# Exploring side-chain replacements in a minibinder for a DUF2584 protein

The target is a DUF2584 domain-containing protein.

Target sequence: MGMPVEFNTMIVTKGKETRIEENVFELMKDGYRIYPLNIPLEVRKTKDGEKTGTAHVEKLELTDNVTKVTYRLVSLHSTN

Starting binder sequence: SFENFKHAPLGHMRRYSKYFTLLDISVKPDGDKWKLKIVLKDKDSDGPIIWTEYFKEESDAELLAKLIKEVFAQN

A model of the two together, with the target as the first chain:
């Protein structure tokens, strides 16, 4: 009996991110997930959608089969 | 398949000790439960991964904490 862990290389927000500072966001993801930290990752609204930006993950908090991702947006790609 | 809950974090920690460093581990009371908090960092200087699990019995949390410390000490 074990807890599955996903390894993710892309931040998929589904519009569920919360801004906590000018360029810093929190995002709650179901399940335990490990992202590479402090390197550039694509940000997308949906997995198959267009890249909306680039971010660095600064912290991961795992509990109760949920992952809170704290990330810093370092660039925006034009979507509007 | 899932690992036994008492051993699930330990199995993950054996794998993770190849890639992460154990920065901190603690067991503290939290209401009527015992909170095991594990803080890891990537060996390549990335930021923290904080993993929290809760136990009804202090002895279960303390045993797991001890075993995790032993796993990381072997690096």
């Amino acid at each position: 009996m074990g807890m599955p862990v996903e390894f993710n290389t892309m931040i998929v927000t589904k519009g569920k991110e919360t801004r906590i500072e000018e360029n810093v966001f929190e995002l709650m993801k179901d399940g335990y997930r490990i992202y590479p930290l402090n390197i550039p990752l694509e940000v997308r609204k949906t997995k198959d959608g267009e890249k909306t930006g680039t971010a660095h993950v600064e912290k991961l908090e795992l509990t109760d089969n949920v992952t809170k991702v704290t990330y810093r947006l370092v660039s925006l790609h034009s979507t509007n | 398949s899932f690992e036994n809950f008492k051993h699930a974090p330990l199995g993950h920690m054996r794998r993770y000790s190849k890639y992460f460093t154990l920065l901190d581990i603690s067991v503290k009371p939290d209401g009527d439960k015992w909170k095991l908090k594990i803080v890891l960092k990537d060996k390549d200087s990335d930021g923290p991964i904080i993993w929290t699990e809760y136990f009804k019995e202090e002895s279960d949390a303390e045993l797991l904490a001890k075993l995790i410390k032993e796993v990381f000490a072997q690096n």

Every structure here is computed, and every binding outcome is inferred from those structures, with nothing measured.

## Step 1: Glutamate in place of Asn4

Bearing glutamate in place of Asn4, the binder is predicted to bind with unchanged strength. Asn4, in its first helix, only grazes the target's Met1 and Gly2, and glutamate just brushes Gly2, so the position probably contributes little. The binder's Tyr16 also loses contact with target Ile34. The starting design stays.

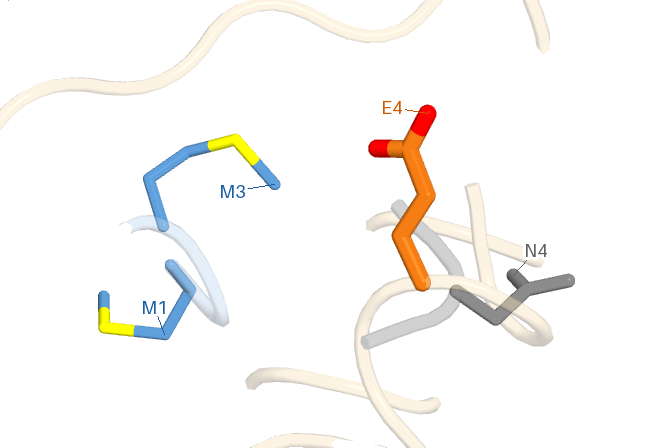
Glutamate (orange) in place of Asn4 (gray), with the target's Met1 and Met3 in blue. In every panel, a dashed line is a polar contact in that particular model; the discussion ignores those that don't recur across predictions.

## Step 2: Leucine in place of Tyr16, glutamate in place of Asp44

On this prediction, leucine in place of Tyr16 and glutamate in place of Asp44 would make binding much stronger. In the first helix, Tyr16 rests against target Ile34, while leucine reaches both Ile34 and Phe7. Loop position 44 makes no lasting contact either way, and the binder's Ile49 leaves target Leu37.

Leucine may fit this hydrophobic patch better, although the two replacements cannot be credited separately. Both are carried forward.

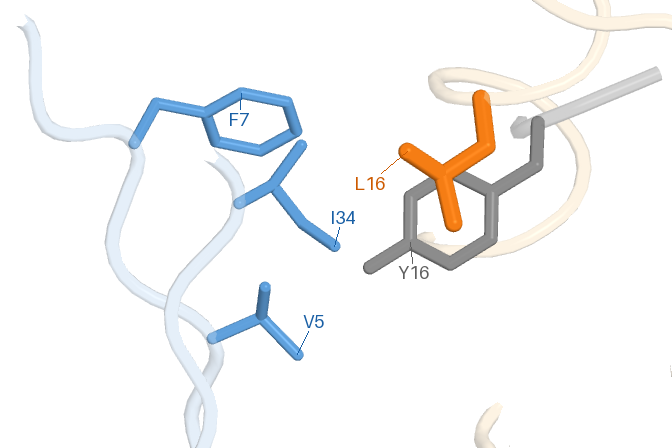
Leucine in place of Tyr16, with the target's Val5, Phe7 and Ile34.

## Step 3: Phenylalanine in place of His12

All told, the variant with phenylalanine in place of His12 is expected to bind more weakly than the best design so far. Both rings reach from the first helix to target Val5. The binder's Phe5 picks up target Met3, but its Trp51 loses Val5, suggesting that the larger ring disturbs nearby packing. His12 stays.

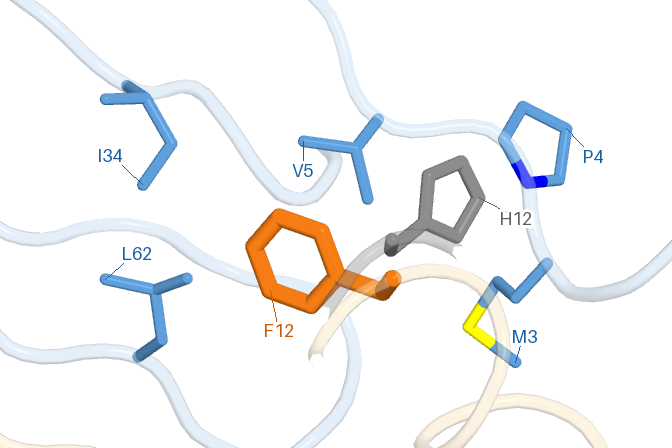
Phenylalanine in place of His12, with the target's Met3, Pro4, Val5, Ile34 and Leu62.

## Step 4: Phenylalanine in place of Glu53

The variant with phenylalanine in place of Glu53 is predicted to lose much of its affinity. Glu53, on the binder's third strand, forms a hydrogen bond with target Tyr32. The variant cannot be placed reliably on the target, so its contacts are unknown. A wholly nonpolar ring may be a poor match for this spot, and glutamate is retained.

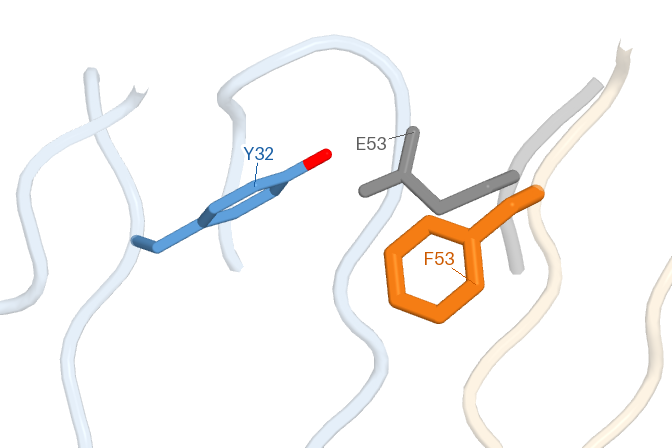
Phenylalanine in place of Glu53, laid onto the earlier design's pose beside the target's Tyr32.

## Step 5: Alanine in place of Arg15, serine in place of Glu53

Putting alanine in place of Arg15 and serine in place of Glu53 is expected to make binding far weaker. Arg15, in the first helix, lies against target Phe7, while Glu53 bonds to target Tyr32. No dependable binding arrangement emerges for the variant. The shorter side chains may fall short of those partners, but the loss cannot be assigned to either one. Neither is kept.

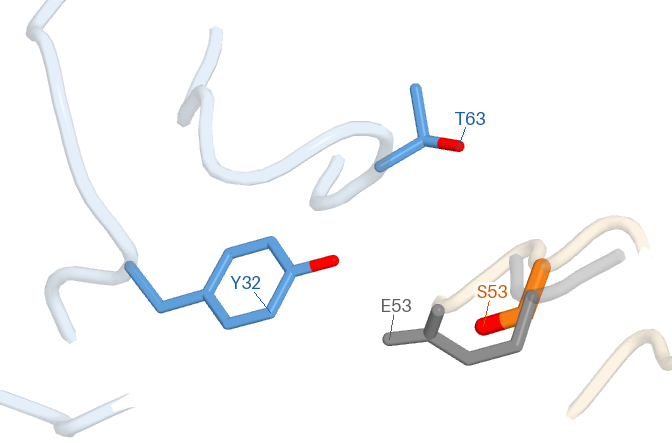
Serine in place of Glu53, overlaid on the earlier design's pose with the target's Tyr32 and Thr63.

## Step 6: Valine in place of both Gly47 and Ile50

For the binder carrying valine in place of both Gly47 and Ile50, modelled association is on par with the best design so far. Gly47, in a loop, skims the target's Leu37, Asn38 and Glu58, whereas valine settles against Leu37, Val57 and Glu58. The binder's Ile49 also regains Leu37.

On the third strand, Val50 preserves the backbone hydrogen bonds to target Leu60 and Leu62 but gives up isoleucine's contact with Glu61. The gains and losses may cancel, and neither replacement is adopted.

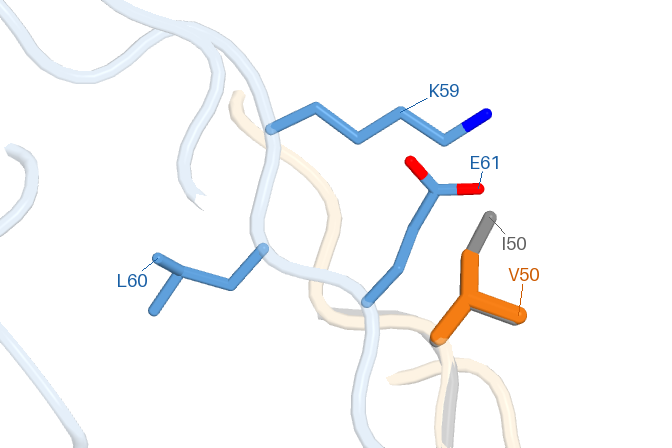
Valine in place of Ile50, with the target's Lys59, Leu60 and Glu61.

## Step 7: Methionine in place of Ile49

Bearing methionine in place of Ile49, the binder is predicted to bind more strongly. Isoleucine at this third-strand position touches the target's Ile34 and Leu60, and methionine adds Leu62. Its longer, flexible side chain probably fills this hydrophobic surface better.

Elsewhere, the binder's Phe20 shifts from target Ile34 to Leu37, and its Glu44 meets target Asn38. Met49 joins the best design so far.

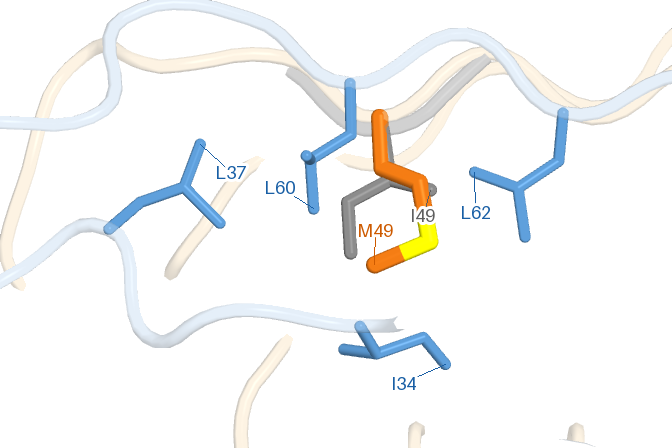
Methionine in place of Ile49, with the target's Ile34, Leu37, Leu60 and Leu62.

## Step 8: Methionine in place of Ala8, glutamine in place of Ile50

On this prediction, methionine in place of Ala8 and glutamine in place of Ile50 would make binding much weaker. Ala8, in the first helix, sits against target Met3. Ile50 pairs its backbone with target Leu60 and Leu62 and touches Glu61. The variant's position on the target is uncertain. Crowding at position 8 or a less favorable strand residue at 50 could be responsible, and both replacements are dropped.

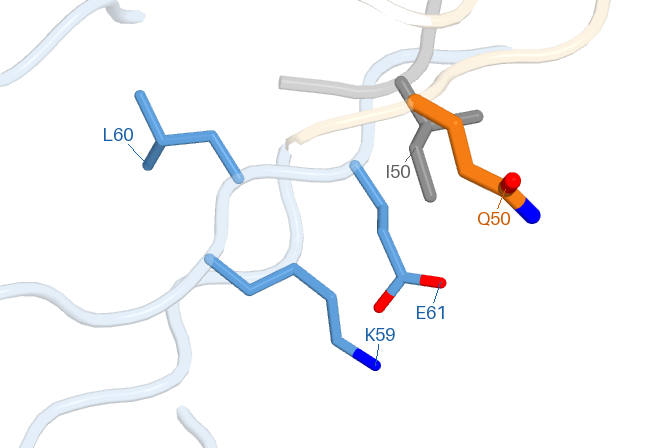
Glutamine in place of Ile50, laid onto the earlier design's pose with the target's Lys59, Leu60 and Glu61.

## Step 9: Phenylalanine in place of Leu16, valine in place of Ile50

The variant with phenylalanine in place of Leu16 and valine in place of Ile50 is computed to bind far more weakly overall. Phe16 keeps target Ile34 but loses Phe7, which also parts from the binder's Arg15. Val50 again holds its backbone bonds and loses target Glu61.

Valine is tolerated in step 6, which casts suspicion on the bulky ring, but neither replacement is tested alone. Leu16 and Ile50 remain.

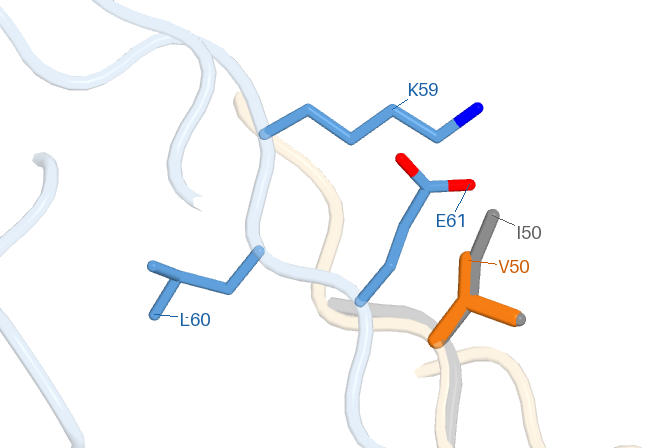
Valine in place of Ile50, beside the target's Lys59, Leu60 and Glu61.

## Step 10: Asparagine in place of Tyr54

The variant with asparagine in place of Tyr54 is expected to keep about the same affinity. On the third strand, tyrosine only brushes the target's Thr63 and Asp64, and asparagine grazes Asp64, so the ring seems dispensable. The binder's Thr52 loses its backbone hydrogen bond to Thr63 at no evident cost. The replacement is not kept.

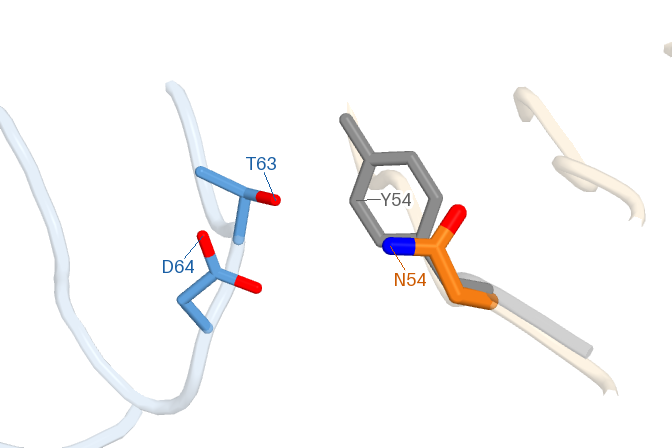
Asparagine in place of Tyr54, with the target's Thr63 and Asp64.

## Step 11: Leucine in place of Trp51

Putting leucine in place of Trp51 should make predicted binding far weaker. From the third strand, tryptophan spans the target's Val5, Tyr32 and Leu62, while leucine reaches only Leu62. The binder's Pro9, Leu16 and Glu44 also lose target Met3, Phe7 and Asn38, respectively, although its Ser45 gains a hydrogen bond to Asn38.

The broad indole ring appears to bridge parts of the target that a smaller hydrophobic group cannot. Trp51 stays.

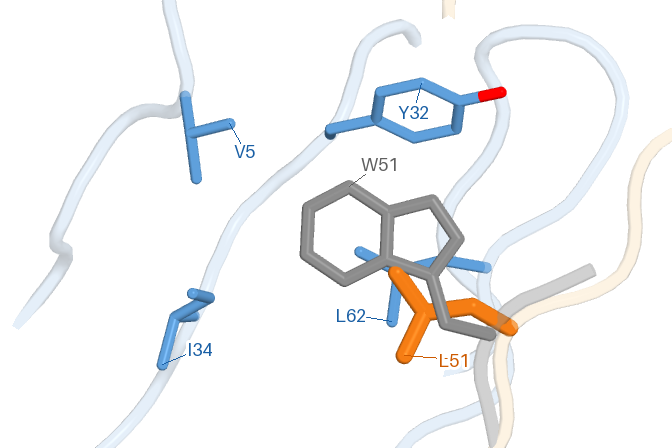
Leucine in place of Trp51, with the target's Val5, Tyr32, Ile34 and Leu62.

## Step 12: Asparagine in place of Ile50

For the binder carrying asparagine in place of Ile50, modelled association is strongly disfavored relative to the best design so far. Isoleucine lies along target Leu60, Glu61 and Leu62, but the variant finds no convincing placement. Asparagine is polar and generally a poor strand former, so it may undermine the backbone pairing. It is set aside.

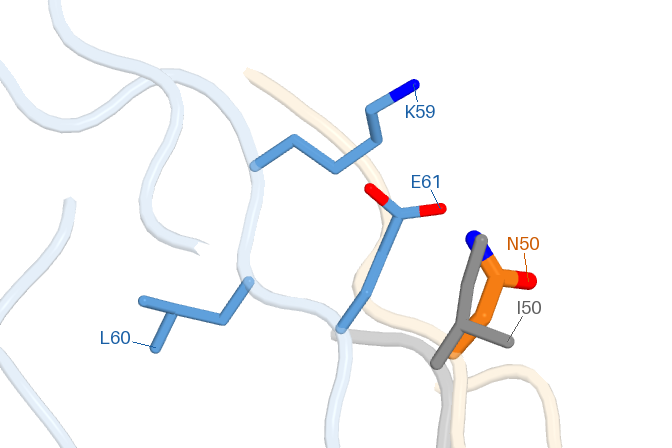
Asparagine in place of Ile50, overlaid on the earlier design's pose with the target's Lys59, Leu60 and Glu61.

## Step 13: Leucine in place of Ile50

Bearing leucine in place of Ile50, the binder is predicted to bind much less strongly. Leucine retains the backbone bonds to target Leu60 and Leu62 and the contact with Glu61, so the local contacts do not explain the drop. Farther off, the binder's Glu44 loses target Asn38, and its Ser45 switches hydrogen-bond partners from the Leu37 backbone to Asn38.

Isoleucine branches at the beta carbon, next to the backbone, a shape that favors strands. Leucine lacks that feature, which may be why it falls short. Ile50 stays.

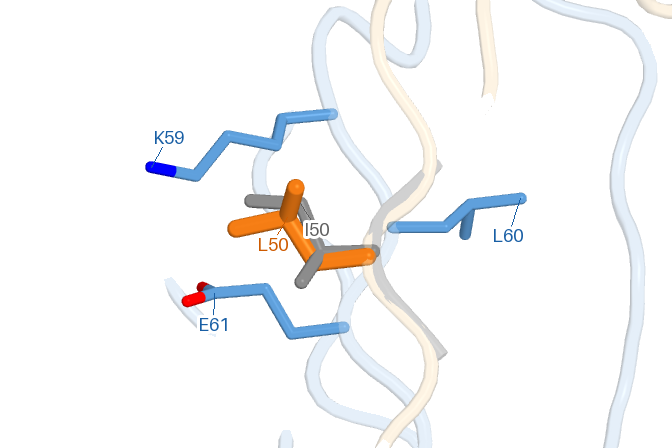
Leucine in place of Ile50, with the target's Lys59, Leu60 and Glu61.

## Step 14: Isoleucine in place of Pro48

On this prediction, isoleucine in place of Pro48 would make binding stronger. At the start of the third strand, proline touches target Lys59 and makes a backbone hydrogen bond with Leu60. Isoleucine drops the Lys59 contact but bonds to the backbones of both Glu58 and Leu60.

Proline has no backbone NH to donate, so replacing it probably helps by extending the strand pairing. The binder's Leu16 and Glu44 lose their packing with target Phe7 and Asn38, respectively. Ile48 is carried forward.

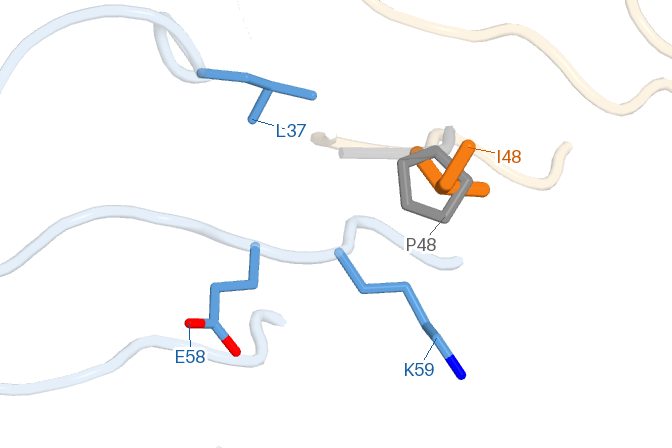
Isoleucine in place of Pro48, with the target's Leu37, Glu58 and Lys59.

## Step 15: Glutamate in place of Leu67

All told, the variant with glutamate in place of Leu67 is expected to bind no differently. Neither residue, on the binder's second helix, makes sustained contact with the target, which probably explains why the added charge matters so little. Leu67 remains.

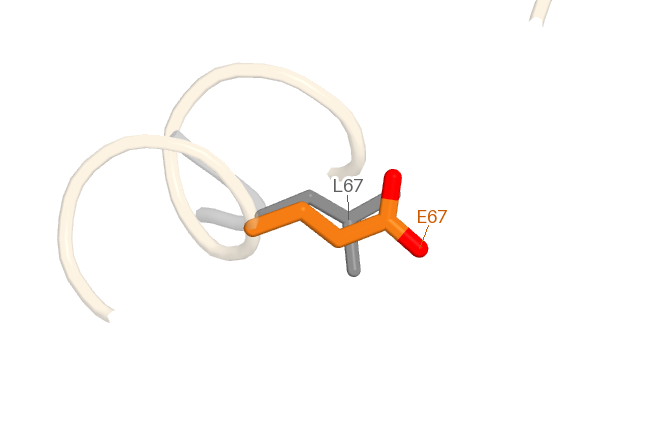
Glutamate in place of Leu67, with no target residue close enough to draw.

## Step 16: Histidine in place of Glu53

The variant with histidine in place of Glu53 is predicted to roughly match the affinity of the best design so far. Histidine trades the hydrogen bond with target Tyr32 for contact with Met3. The binder's Arg15 also loses target Phe7, and its Trp51 loses Val5 and Tyr32.

The Tyr32 bond therefore seems optional here. Histidine may offer a workable mix of polarity and reach, though the contacts leave unclear why the losses cost so little. Glu53 stays.

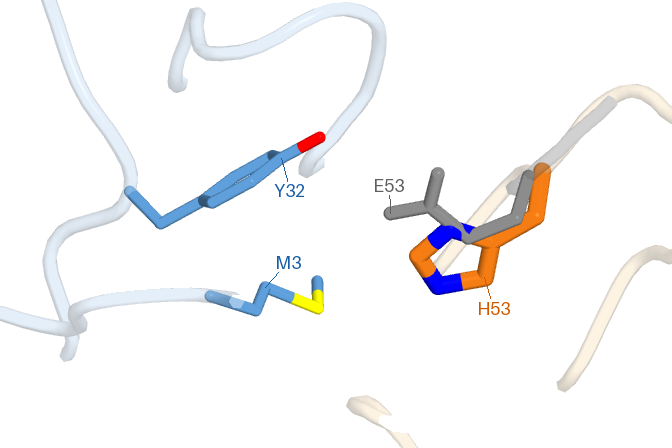
Histidine in place of Glu53, with the target's Met3 and Tyr32.

## Step 17: Leucine in place of both His12 and Met49

Putting leucine in place of both His12 and Met49 should leave computed binding about the same. His12 touches target Met3 and Val5 and hydrogen-bonds to the Met3 backbone, whereas Leu12 lies against Val5 and Phe7. The binder's Pro9 also loses Met3. Leu49 keeps methionine's target partners, Ile34, Leu60 and Leu62. New hydrophobic packing may offset the lost bond, but neither replacement is adopted.

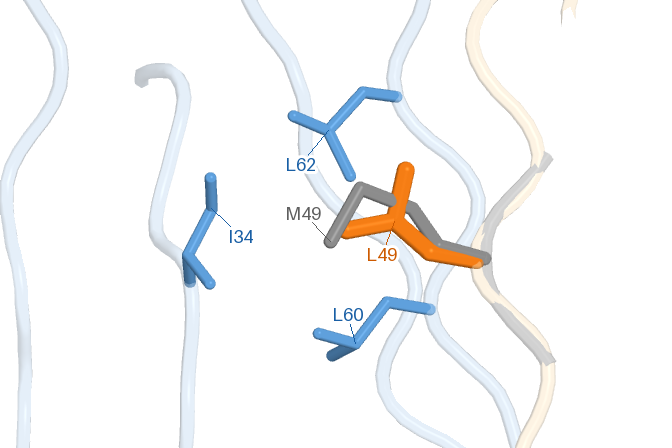
Leucine in place of Met49, with the target's Ile34, Leu60 and Leu62.

## Step 18: Arginine in place of Ile48

For the binder carrying arginine in place of Ile48, predicted association is on par with the best design so far. These very different residues make the same backbone bonds to target Glu58 and Leu60, supporting the idea that this position works mainly through its backbone. Ile48 is retained.

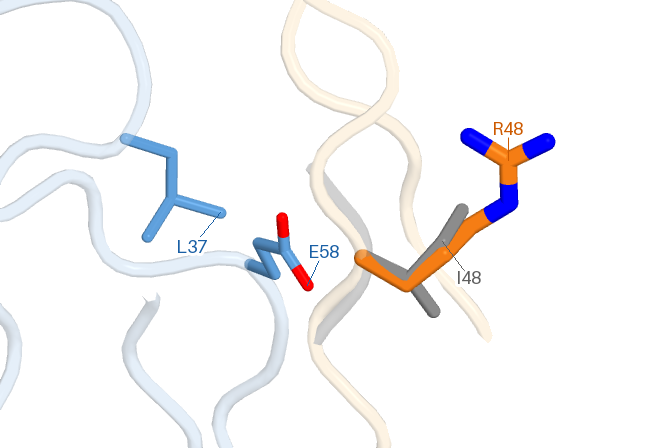
Arginine in place of Ile48, with the target's Leu37 and Glu58.

## The resulting design

The best design overall has leucine in place of Tyr16, glutamate in place of Asp44, isoleucine in place of Pro48 and methionine in place of Ile49. It is predicted to bind far more strongly than the start, and its interface is modelled with confidence.

Final binder sequence: SFENFKHAPLGHMRRLSKYFTLLDISVKPDGDKWKLKIVLKDKESDGIMIWTEYFKEESDAELLAKLIKEVFAQN

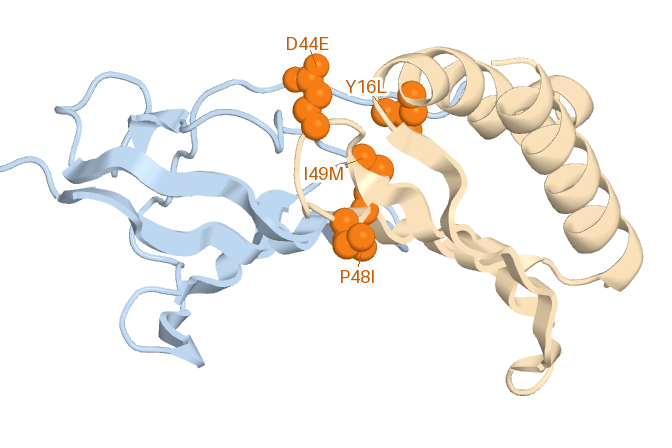
The whole final complex, with the target in pale blue, the binder in pale orange and the side chains that differ from the start as orange spheres.

## What this target wants from a binder

The predictions favor a binder strand, positions 48 to 52, whose backbone pairs along the target from Glu58 to Thr63. Position 48 appears to need a backbone NH, with isoleucine and arginine serving equally. Position 50 favors isoleucine, probably for its beta branching, while the evidence on valine is mixed. Methionine at 49 covers target Ile34, Leu60 and Leu62, as does leucine in a paired replacement. Tryptophan at 51 spans target Met3, Val5, Tyr32 and Leu62, and position 53 accepts polar glutamate or histidine.

Alongside that strand, the binder's Ala8, Pro9, His12 and Arg15 cover the target's Met3, Val5 and Phe7, and the best designs set leucine at 16 against target Ile34. The binder's Phe20, Asp42, Glu44 and Ser45 complete the interface around target Leu37 and Asn38.

The predictions argue against proline at 48, leucine or asparagine at 50, shrinking Trp51 to leucine, and phenylalanine at 12, 53 and possibly 16. The replacements tried at peripheral positions 4, 54 and 67 make little predicted difference.